# Mutational analysis of a nanobody against a DUF1801 protein

A loop tryptophan dominated the binding site on the target, a DUF1801 domain-containing protein from Rhodobacterales. All structures and binding outcomes described here were computed by a predictive model, not measured.

Target sequence: MRTLIKSVAQADPTIGSVREERAWGQPSFRTPHKGIGTAVRLGRSKSGIPHLYVHCQTTLIADFRAKWGDDFAYDGNRGLAVTDPNDPRIADFIHSVLSYRLR

Starting nanobody: QVQLQESGGGLVQAGGSLRLSCAASGSTFSIYAMGWYRQAPGKEREFVAGIIDNDMIIYADSVKGRFTISRDNDTVYLQMNSLKPEDTAVYYCAADLGDNLDGSEEYLYWGQGTQVTVSS

Here is the predicted structure of the unmutated complex.
């Protein structure tokens, strides 16, 4: 997942790179310039399923759910379950996070 | 302005227990996340435990199975059992009011800290 997040950023010159840091003890990735995107945290559900977590006050989960519905599992407005990291829609979600403030 | 006040620190022998509390005041809306960090002398502040969005609980590996975080409205608790001398630190309450979309620690609200000392 870490490699995918970095490659998504590198593939879009408007984003370019990500800063890795900690948020509540979890790996967190955001754009170095705050005017470009927001952060995604790497975590697992209580049952151990890998998730991409975002701040629940963003529209990122709601917008993704509006497009893809039940093709994915969600944790409220904050989490996207990742059962297949090779699904191109996961990379598209990460791009939405890293370009969140660009529209 | 939000203020965080920790209590419950003190001196305890190894193997003992303490319960920390942190009350938040001055918030006009629900607090998104609350948790605990600690800082030992000469070390960087480290994450201990957190509750995000009232139901996502995270523990540092060093405290799993010994510490239990809980929350009631704007008060967060840390039950610390089986304490070790390595747990000696100032324990800080931290809160995110939901205006920190990036989750950066520099934008959290911080308490003044409560000392926990575990004697061998």
């Amino acid at each position: 997942m870490r490699t995918l997040i970095k490659s998504v950023a590198q593939a879009d010159p408007t984003i370019g790179s990500v800063r890795e840091e900690r948020a509540w003890g979890q790996p967190s990735f955001r754009t170095p310039h705050k005017g470009i995107g927001t952060a995604v945290r790497l975590g697992r559900s209580k049952s151990g399923i890998p998730h991409l977590y975002v701040h629940c006050q963003t529209t990122l989960i709601a917008d993704f759910r509006a497009k893809w519905g039940d093709d994915f599992a969600y944790d409220g407005n904050r989490g996207l379950a990742v059962t297949d990291p090779n699904d191109p829609r996961i990379a598209d979600f990460i791009h939405s996070v890293l370009s969140y403030r660009l529209r | 302005q939000v203020q965080l006040q920790e209590s419950g620190g003190g001196l305890v022998q190894a193997g003992g227990s303490l319960r920390l509390s942190c009350a938040a005041s001055g918030s006009t809306f629900s607090i998104y996340a609350m948790g605990w960090y600690r800082q030992a002398p000469g070390k960087e502040r480290e994450f201990v435990a957190g509750i995000i969005d009232n139901d996502m609980i995270i523990y540092a590996d060093s405290v799993k199975g010994r510490f239990t975080i809980s929350r009631d409205n704007d008060t967060v608790y840390l039950q610390m059992n089986s304490l070790k001398p390595e747990d000696t630190a100032v324990y800080y309450c931290a809160a995110d009011l939901g205006d920190n979309l990036d989750g950066s620690e520099e934008y959290l609200y911080w308490g003044q800290g409560t000392q926990v000392t575990v004697s061998s």

Numbering is sequential along each chain, and residues are the binder's unless assigned to the target. Initially, Ala33, Tyr37, Phe47, Ile52, Ala94 and Leu108 enclosed the tryptophan, target Trp24. Asp53 and Asp55 paired with target Arg78, while Tyr32 and Leu101 lay against target His55. Each variant was made from, and compared with, the best design so far, called the incumbent.

## 1. p.Asp55Leu/p.Gly98Ser

The variant p.Asp55Leu/p.Gly98Ser was predicted to impair binding. In CDR2, Leu55 gave up the salt bridge to target Arg78, while CDR3 position 98 still only grazed target His55 and Gln57. The lost charge pair seemed the likelier cause.

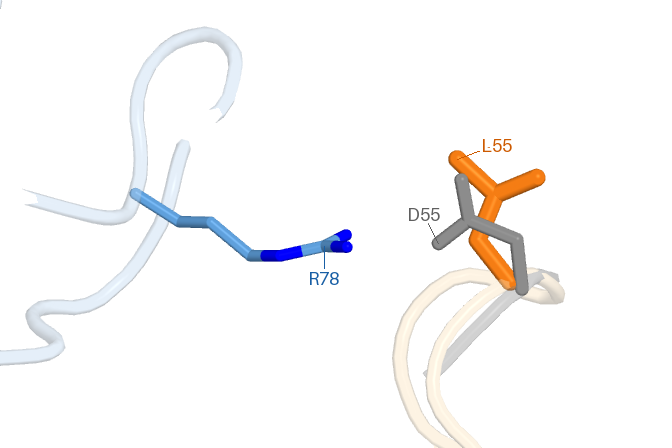
The p.Asp55Leu site, with the old side chain in gray, the new in orange and target Arg78 in blue. Each close-up shows one of several predicted models, with close polar atoms joined by dashes; the text goes by what most predictions agree on, which may be fewer bonds.

## 2. p.Gly50Ala/p.Ser104Gly

Predicted binding was essentially unchanged by p.Gly50Ala/p.Ser104Gly, which was not retained. Ala50 in CDR2 reached target Trp24 and Glu106 paired with target Arg30. These gains may have been offset as Glu106 approached the like-charged target Glu21 and hydrogen bonds to target Thr38 and Lys34 disappeared.

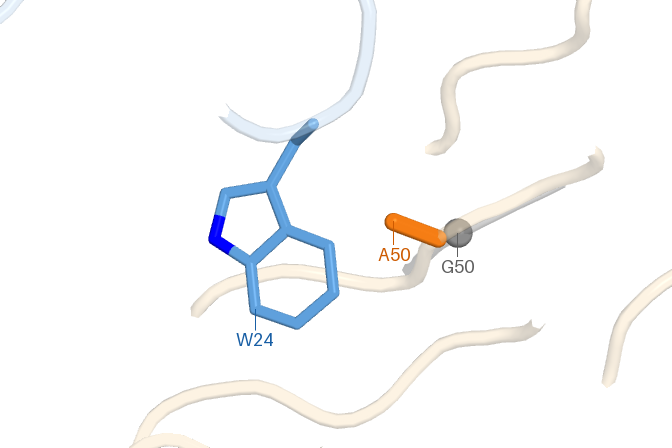
The p.Gly50Ala mutation beside target Trp24.

## 3. p.Asp53Glu/p.Ala94Leu

With p.Asp53Glu/p.Ala94Leu, the modelled interface deteriorated. Asp53 had paired with target Arg78, and Ala94 in CDR3 had touched target Trp24. Longer side chains might have crowded either site, but no reliable pose was available to show this.

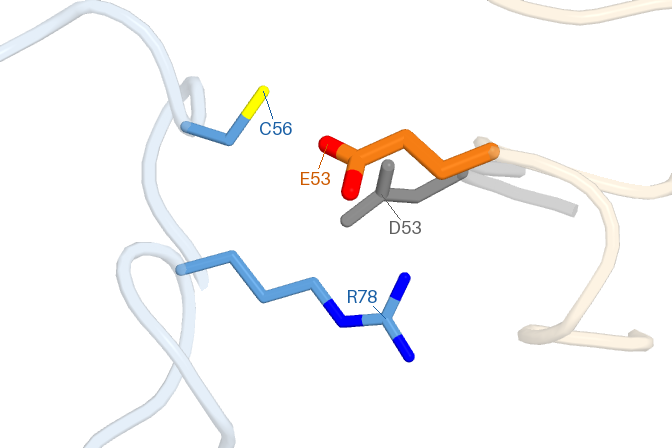
The p.Asp53Glu mutation with target Cys56 and Arg78.

## 4. p.Asp55Ser/p.Ile58Asn

The CDR2 pair p.Asp55Ser/p.Ile58Asn was expected to hurt binding. Ser55 reduced the salt bridge with target Arg78 to a hydrogen bond, and Asn58 exchanged packing against target Gln26 for a hydrogen bond to the target Trp24 backbone. Neutral polar contacts apparently compensated poorly.

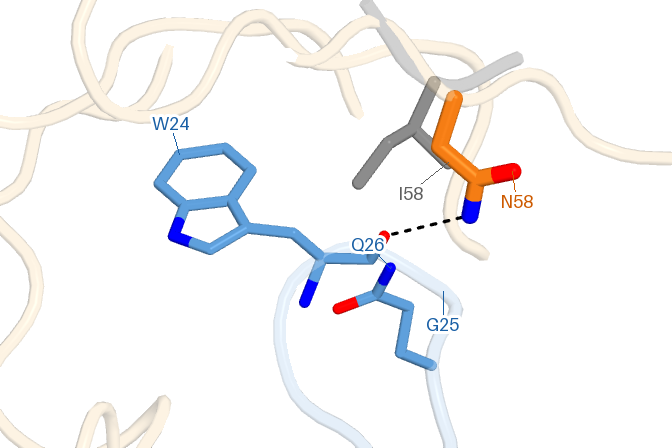
Target Trp24, Gly25 and Gln26 around p.Ile58Asn.

## 5. p.Gly98Arg/p.Gly103Thr

In CDR3, p.Gly98Arg/p.Gly103Thr was predicted to improve binding and became the incumbent. Where the glycines had made little contact, Arg98 rested on target Gln57, and Thr103 met target Ala23 and Arg41 while its backbone hydrogen-bonded to target Ser28. Ser104, Glu105 and Glu106 also engaged target Glu21, Arg22 and Arg19, respectively. Either replacement may have filled space or ordered the flexible loop.

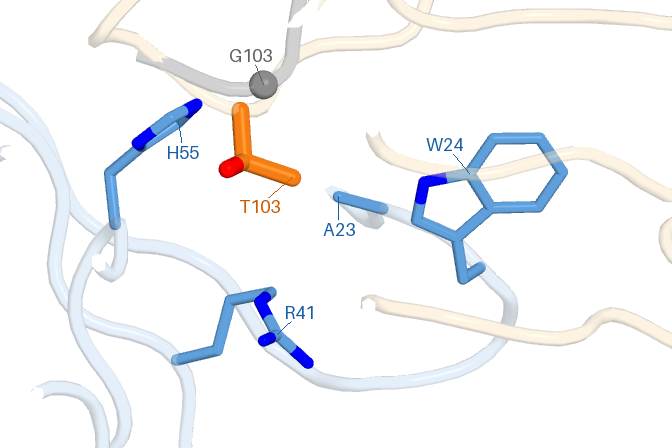
The p.Gly103Thr mutation among target Ala23, Trp24, Arg41 and His55.

## 6. p.Leu97Glu/p.Leu101Asn

Introducing p.Leu97Glu/p.Leu101Asn into CDR3 was predicted to destabilize the complex. Position 97 remained peripheral. Asn101 kept the backbone hydrogen bond to target Thr38 but lost leucine's packing against target His55, Gln57 and Thr58, a plausible cost. Asp102 also left target Thr38 and Arg101 for target Arg30.

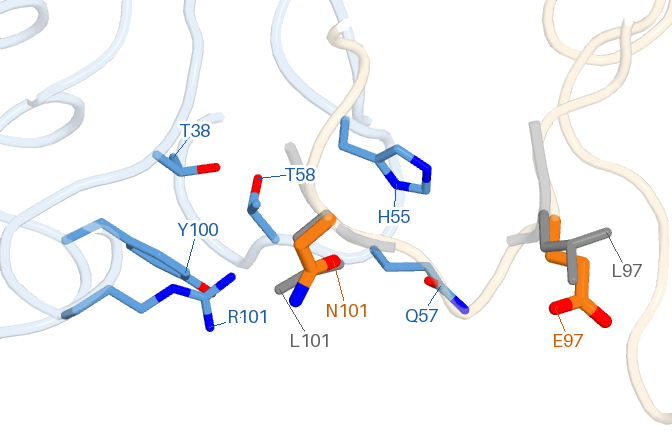
The p.Leu97Glu/p.Leu101Asn pair near target Thr38, His55, Gln57 and Thr58.

## 7. p.Tyr32Asn/p.Leu101Gly

The modelled interface deteriorated under p.Tyr32Asn/p.Leu101Gly. Asn32 in CDR1 hydrogen-bonded to target His55 but no longer reached target Cys56, and Gly101 merely brushed target Arg101. Asp102 and Thr103 lost contacts too, suggesting a loosened CDR3.

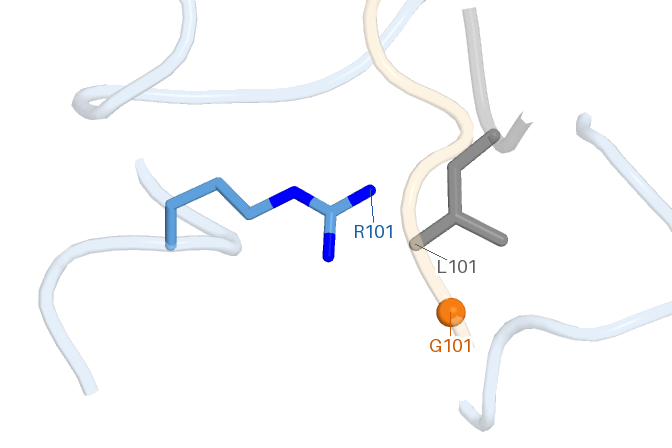
The p.Leu101Gly site and target Arg101, with the old binder laid onto the new pose.

## 8. p.Asp55Glu/p.Leu108Trp

Binding was expected to suffer from p.Asp55Glu/p.Leu108Trp. Glu55 preserved the salt bridge to target Arg78, and Trp108 in CDR3 touched target Ala23 as well as Trp24. However, Asp102 released target Thr38, and Thr103 released target Ser28 and Arg41, perhaps because added bulk displaced the loop.

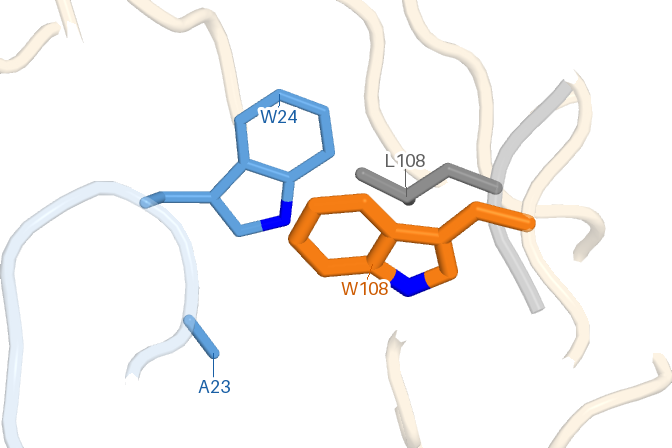
The p.Leu108Trp mutation beside target Ala23 and Trp24.

## 9. p.Leu101Ser/p.Thr103Trp

The combination p.Leu101Ser/p.Thr103Trp was predicted to impair binding. Trp103 spread across target Arg41, Tyr53, Val54 and His55, while Ser101 hydrogen-bonded to target Arg101 but lost target Gln57 and Thr58. That loss, with broken polar contacts at Asp102 and Ser104, probably outweighed the new aromatic packing.

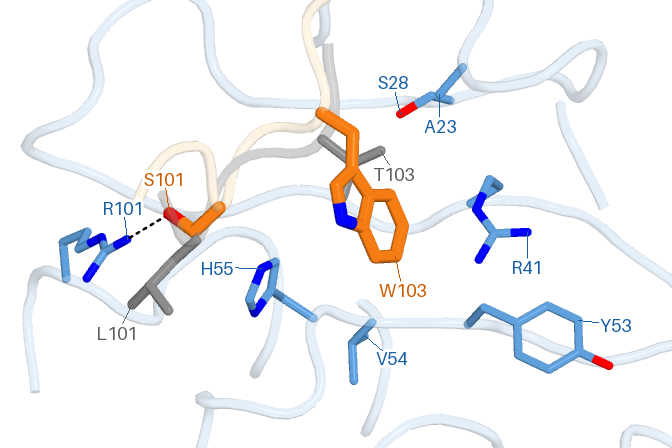
The p.Leu101Ser/p.Thr103Trp pair with target Arg41, Tyr53, His55 and Arg101.

## 10. p.Ser104Tyr/p.Tyr107Glu

The modelled interface held level with p.Ser104Tyr/p.Tyr107Glu, leaving the incumbent in place. Position 104 switched its hydrogen bond from target Glu21 to Arg30, and Glu107 replaced packing against target Lys34 with a salt bridge. These CDR3 contacts may have balanced Thr103's separation from target Ser28 and Arg41.

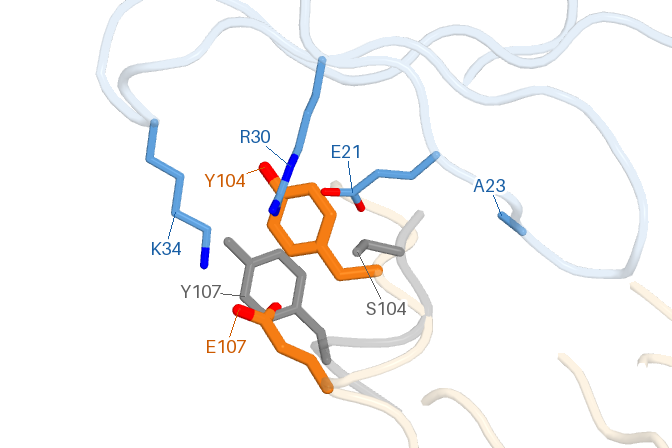
Target Glu21, Ala23, Arg30 and Lys34 around p.Ser104Tyr/p.Tyr107Glu.

## 11. p.Ile52Lys/p.Thr103Ser

The variant p.Ile52Lys/p.Thr103Ser was predicted to destabilize the complex severely. Its pose was too uncertain to interpret. Lysine may have brought charge to where Ile52 had covered target Trp24, although serine also removed a methyl group near target Ala23 and Arg41.

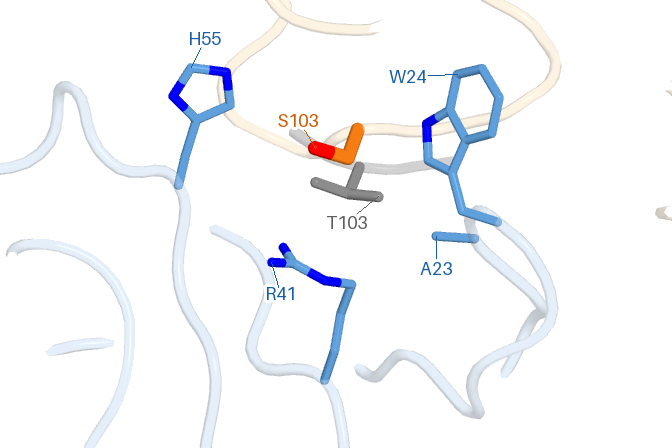
The p.Thr103Ser mutation with target Ala23, Trp24, Arg41 and His55.

## 12. p.Asn100Asp/p.Leu101Gly

With p.Asn100Asp/p.Leu101Gly, the modelled interface deteriorated sharply. CDR3 residue 100 abandoned its backbone hydrogen bond to target His55 for target Arg101 and formed a salt bridge with target Lys34. Gly101 retained only glancing contacts, and Thr103 and Tyr107 lost packing. Added charge and flexibility may together have rearranged the loop.

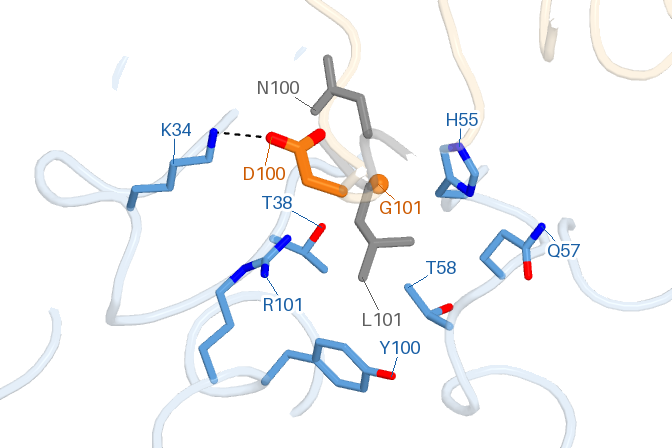
The p.Asn100Asp/p.Leu101Gly pair near target Lys34, Thr38, His55 and Arg101.

## 13. p.Gly35Leu/p.Glu106Leu

The mutations p.Gly35Leu/p.Glu106Leu were expected to hurt binding greatly. No dependable pose emerged, so any explanation was conjectural. Gly35 in CDR1 had bordered target Trp24, where leucine might not fit, and Leu106 could not reproduce glutamate's salt bridges to target Arg19 and Arg30.

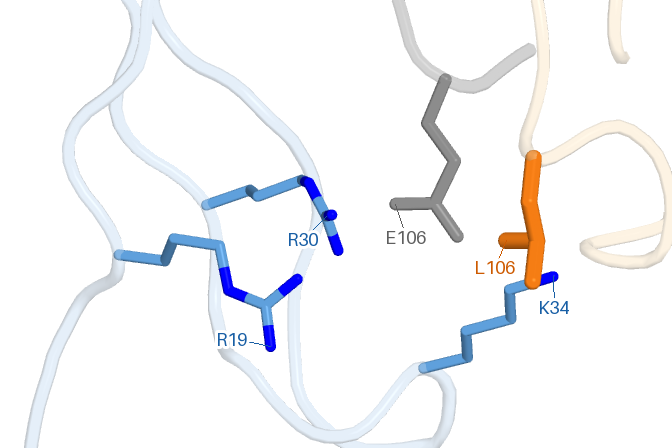
The p.Glu106Leu site with target Arg19, Arg30 and Lys34, the variant laid onto the earlier design's pose.

## 14. p.Leu101Glu/p.Thr103Val

Impaired binding was predicted for p.Leu101Glu/p.Thr103Val. Val103, shaped like threonine, kept contact with target Ser28 and Arg41. Glu101 formed a salt bridge with target Arg101 but left target Thr38, His55, Gln57 and Thr58, suggesting that a charge pair could not replace leucine's fit.

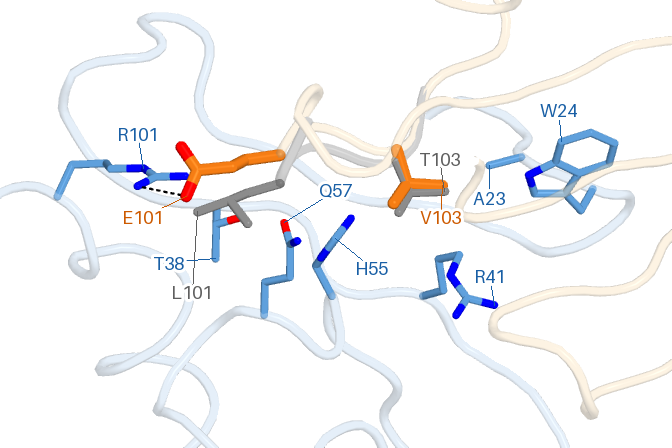
The p.Leu101Glu/p.Thr103Val pair among target Thr38, Arg41, His55 and Arg101.

## 15. p.Tyr32Val/p.Leu101Val

Together, p.Tyr32Val/p.Leu101Val were predicted to destabilize the complex. Both shorter side chains lost packing around target His55, although Val101 kept its backbone bond to target Thr38. Thr103 also lost contacts. New hydrogen bonds from Asp96 and Arg98 to target His55 and Gln57, respectively, seemed insufficient compensation.

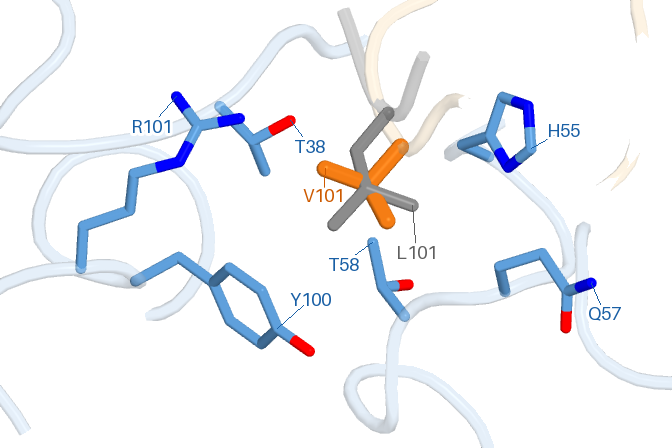
Target Thr38, His55, Gln57 and Thr58 around p.Leu101Val.

## 16. p.Ile52Thr/p.Asp99His

The modelled interface deteriorated markedly with p.Ile52Thr/p.Asp99His, and the binder could not be placed with confidence. Asp99 in CDR3 had lacked a steady target partner, whereas Ile52 had lain against target Trp24. Reduced hydrophobic cover was therefore plausible, though an effect on CDR3 shape remained possible.

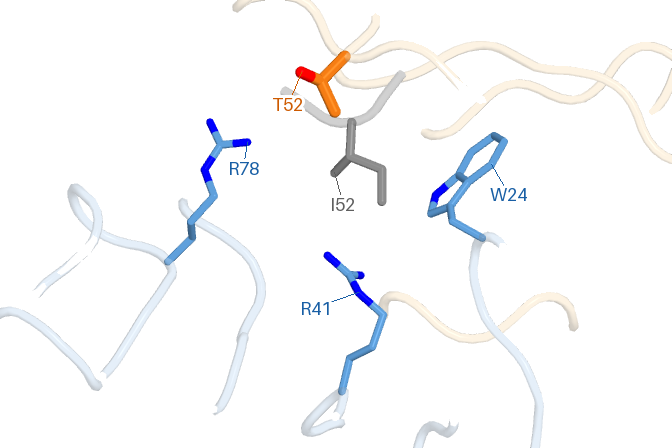
The p.Ile52Thr mutation with target Trp24, Arg41 and Arg78.

## 17. p.Arg98Tyr/p.Tyr107Phe

The pair p.Arg98Tyr/p.Tyr107Phe was expected neither to help nor to hurt, and was not retained. Tyr98 touched target Cys56 in addition to Gln57, and Phe107 touched target Arg30 in addition to Lys34. The contacts did not explain why broader packing brought no benefit.

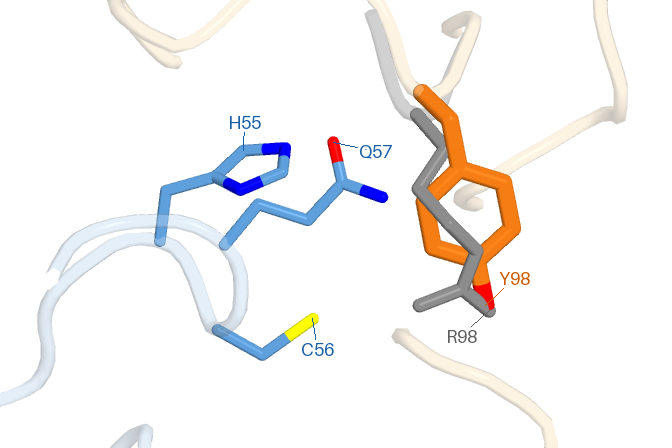
The p.Arg98Tyr mutation beside target His55, Cys56 and Gln57.

## 18. p.Arg98Tyr/p.Glu105Asp

The variant p.Arg98Tyr/p.Glu105Asp was predicted to improve binding greatly and became the incumbent. Tyr98 again covered target Cys56 and Gln57. Whereas Glu105 had simply rested on target Arg22, Asp105 added a backbone-to-backbone hydrogen bond with it, touched target Ala23 and hydrogen-bonded to the target Trp24 backbone. Tyr107 gained a hydrogen bond to target Arg30. The neutral result of variant 17 pointed toward a closer fit by the shorter aspartate, but neither mutation was tested alone.

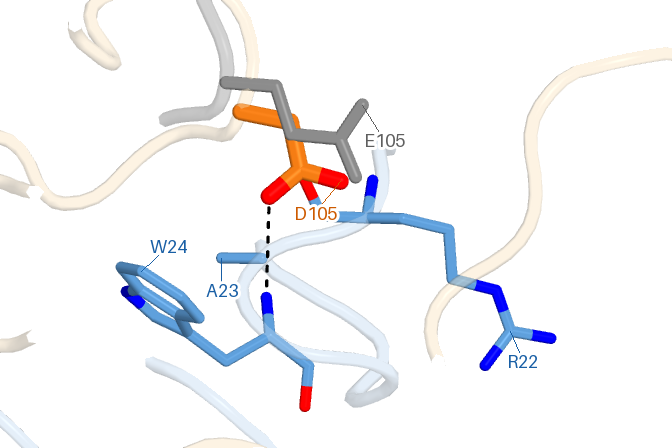
The p.Glu105Asp mutation beside target Arg22, Ala23 and Trp24.

## What the predictions favored

The best design was variant 18, which carried p.Gly98Tyr/p.Gly103Thr/p.Glu105Asp relative to the start and was predicted to bind far better.

Final nanobody: QVQLQESGGGLVQAGGSLRLSCAASGSTFSIYAMGWYRQAPGKEREFVAGIIDNDMIIYADSVKGRFTISRDNDTVYLQMNSLKPEDTAVYYCAADLYDNLDTSDEYLYWGQGTQVTVSS

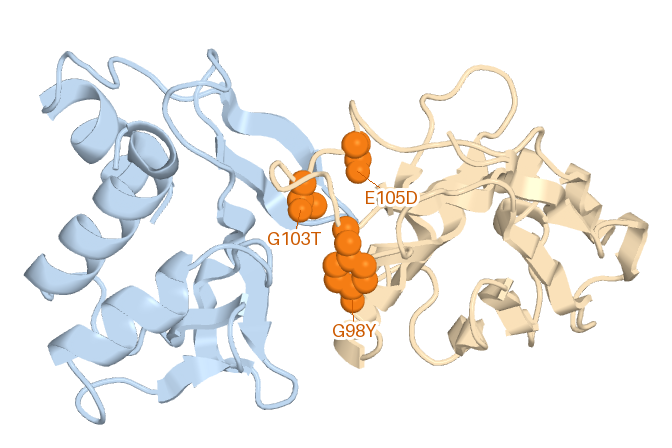
The final complex, with the target in pale blue, the binder in pale orange and side chains differing from the start as orange spheres.

Because mutations came in pairs, preferences at single positions remained inferences. The predictions favored a hydrophobic and aromatic enclosure for target Trp24, built from Ala33, Ile52, Ala94, Leu108 and the framework residues Tyr37 and Phe47. Around it, acidic side chains met the target's arginines: Asp53 and Asp55 at target Arg78, Asp102 at target Arg101, and Glu106 at target Arg19 and Arg30.

The target surface from His55 to Gln57 suited the broad side chains of Tyr32, Tyr98 and Leu101, and every variant replacing that leucine had poorer predicted binding. The best model also placed a compact threonine at 103 against target Arg41 and a short aspartate at 105 along the target backbone. Positions 104 and 107 appeared more tolerant.

The predictions argued against polar residues at 52, extra bulk at 35, 94 or 108, loss of charge at 55 or 106, and smaller side chains at 32 or 101. New contacts offered little predicted benefit when they came at the expense of those already holding CDR3 against the target.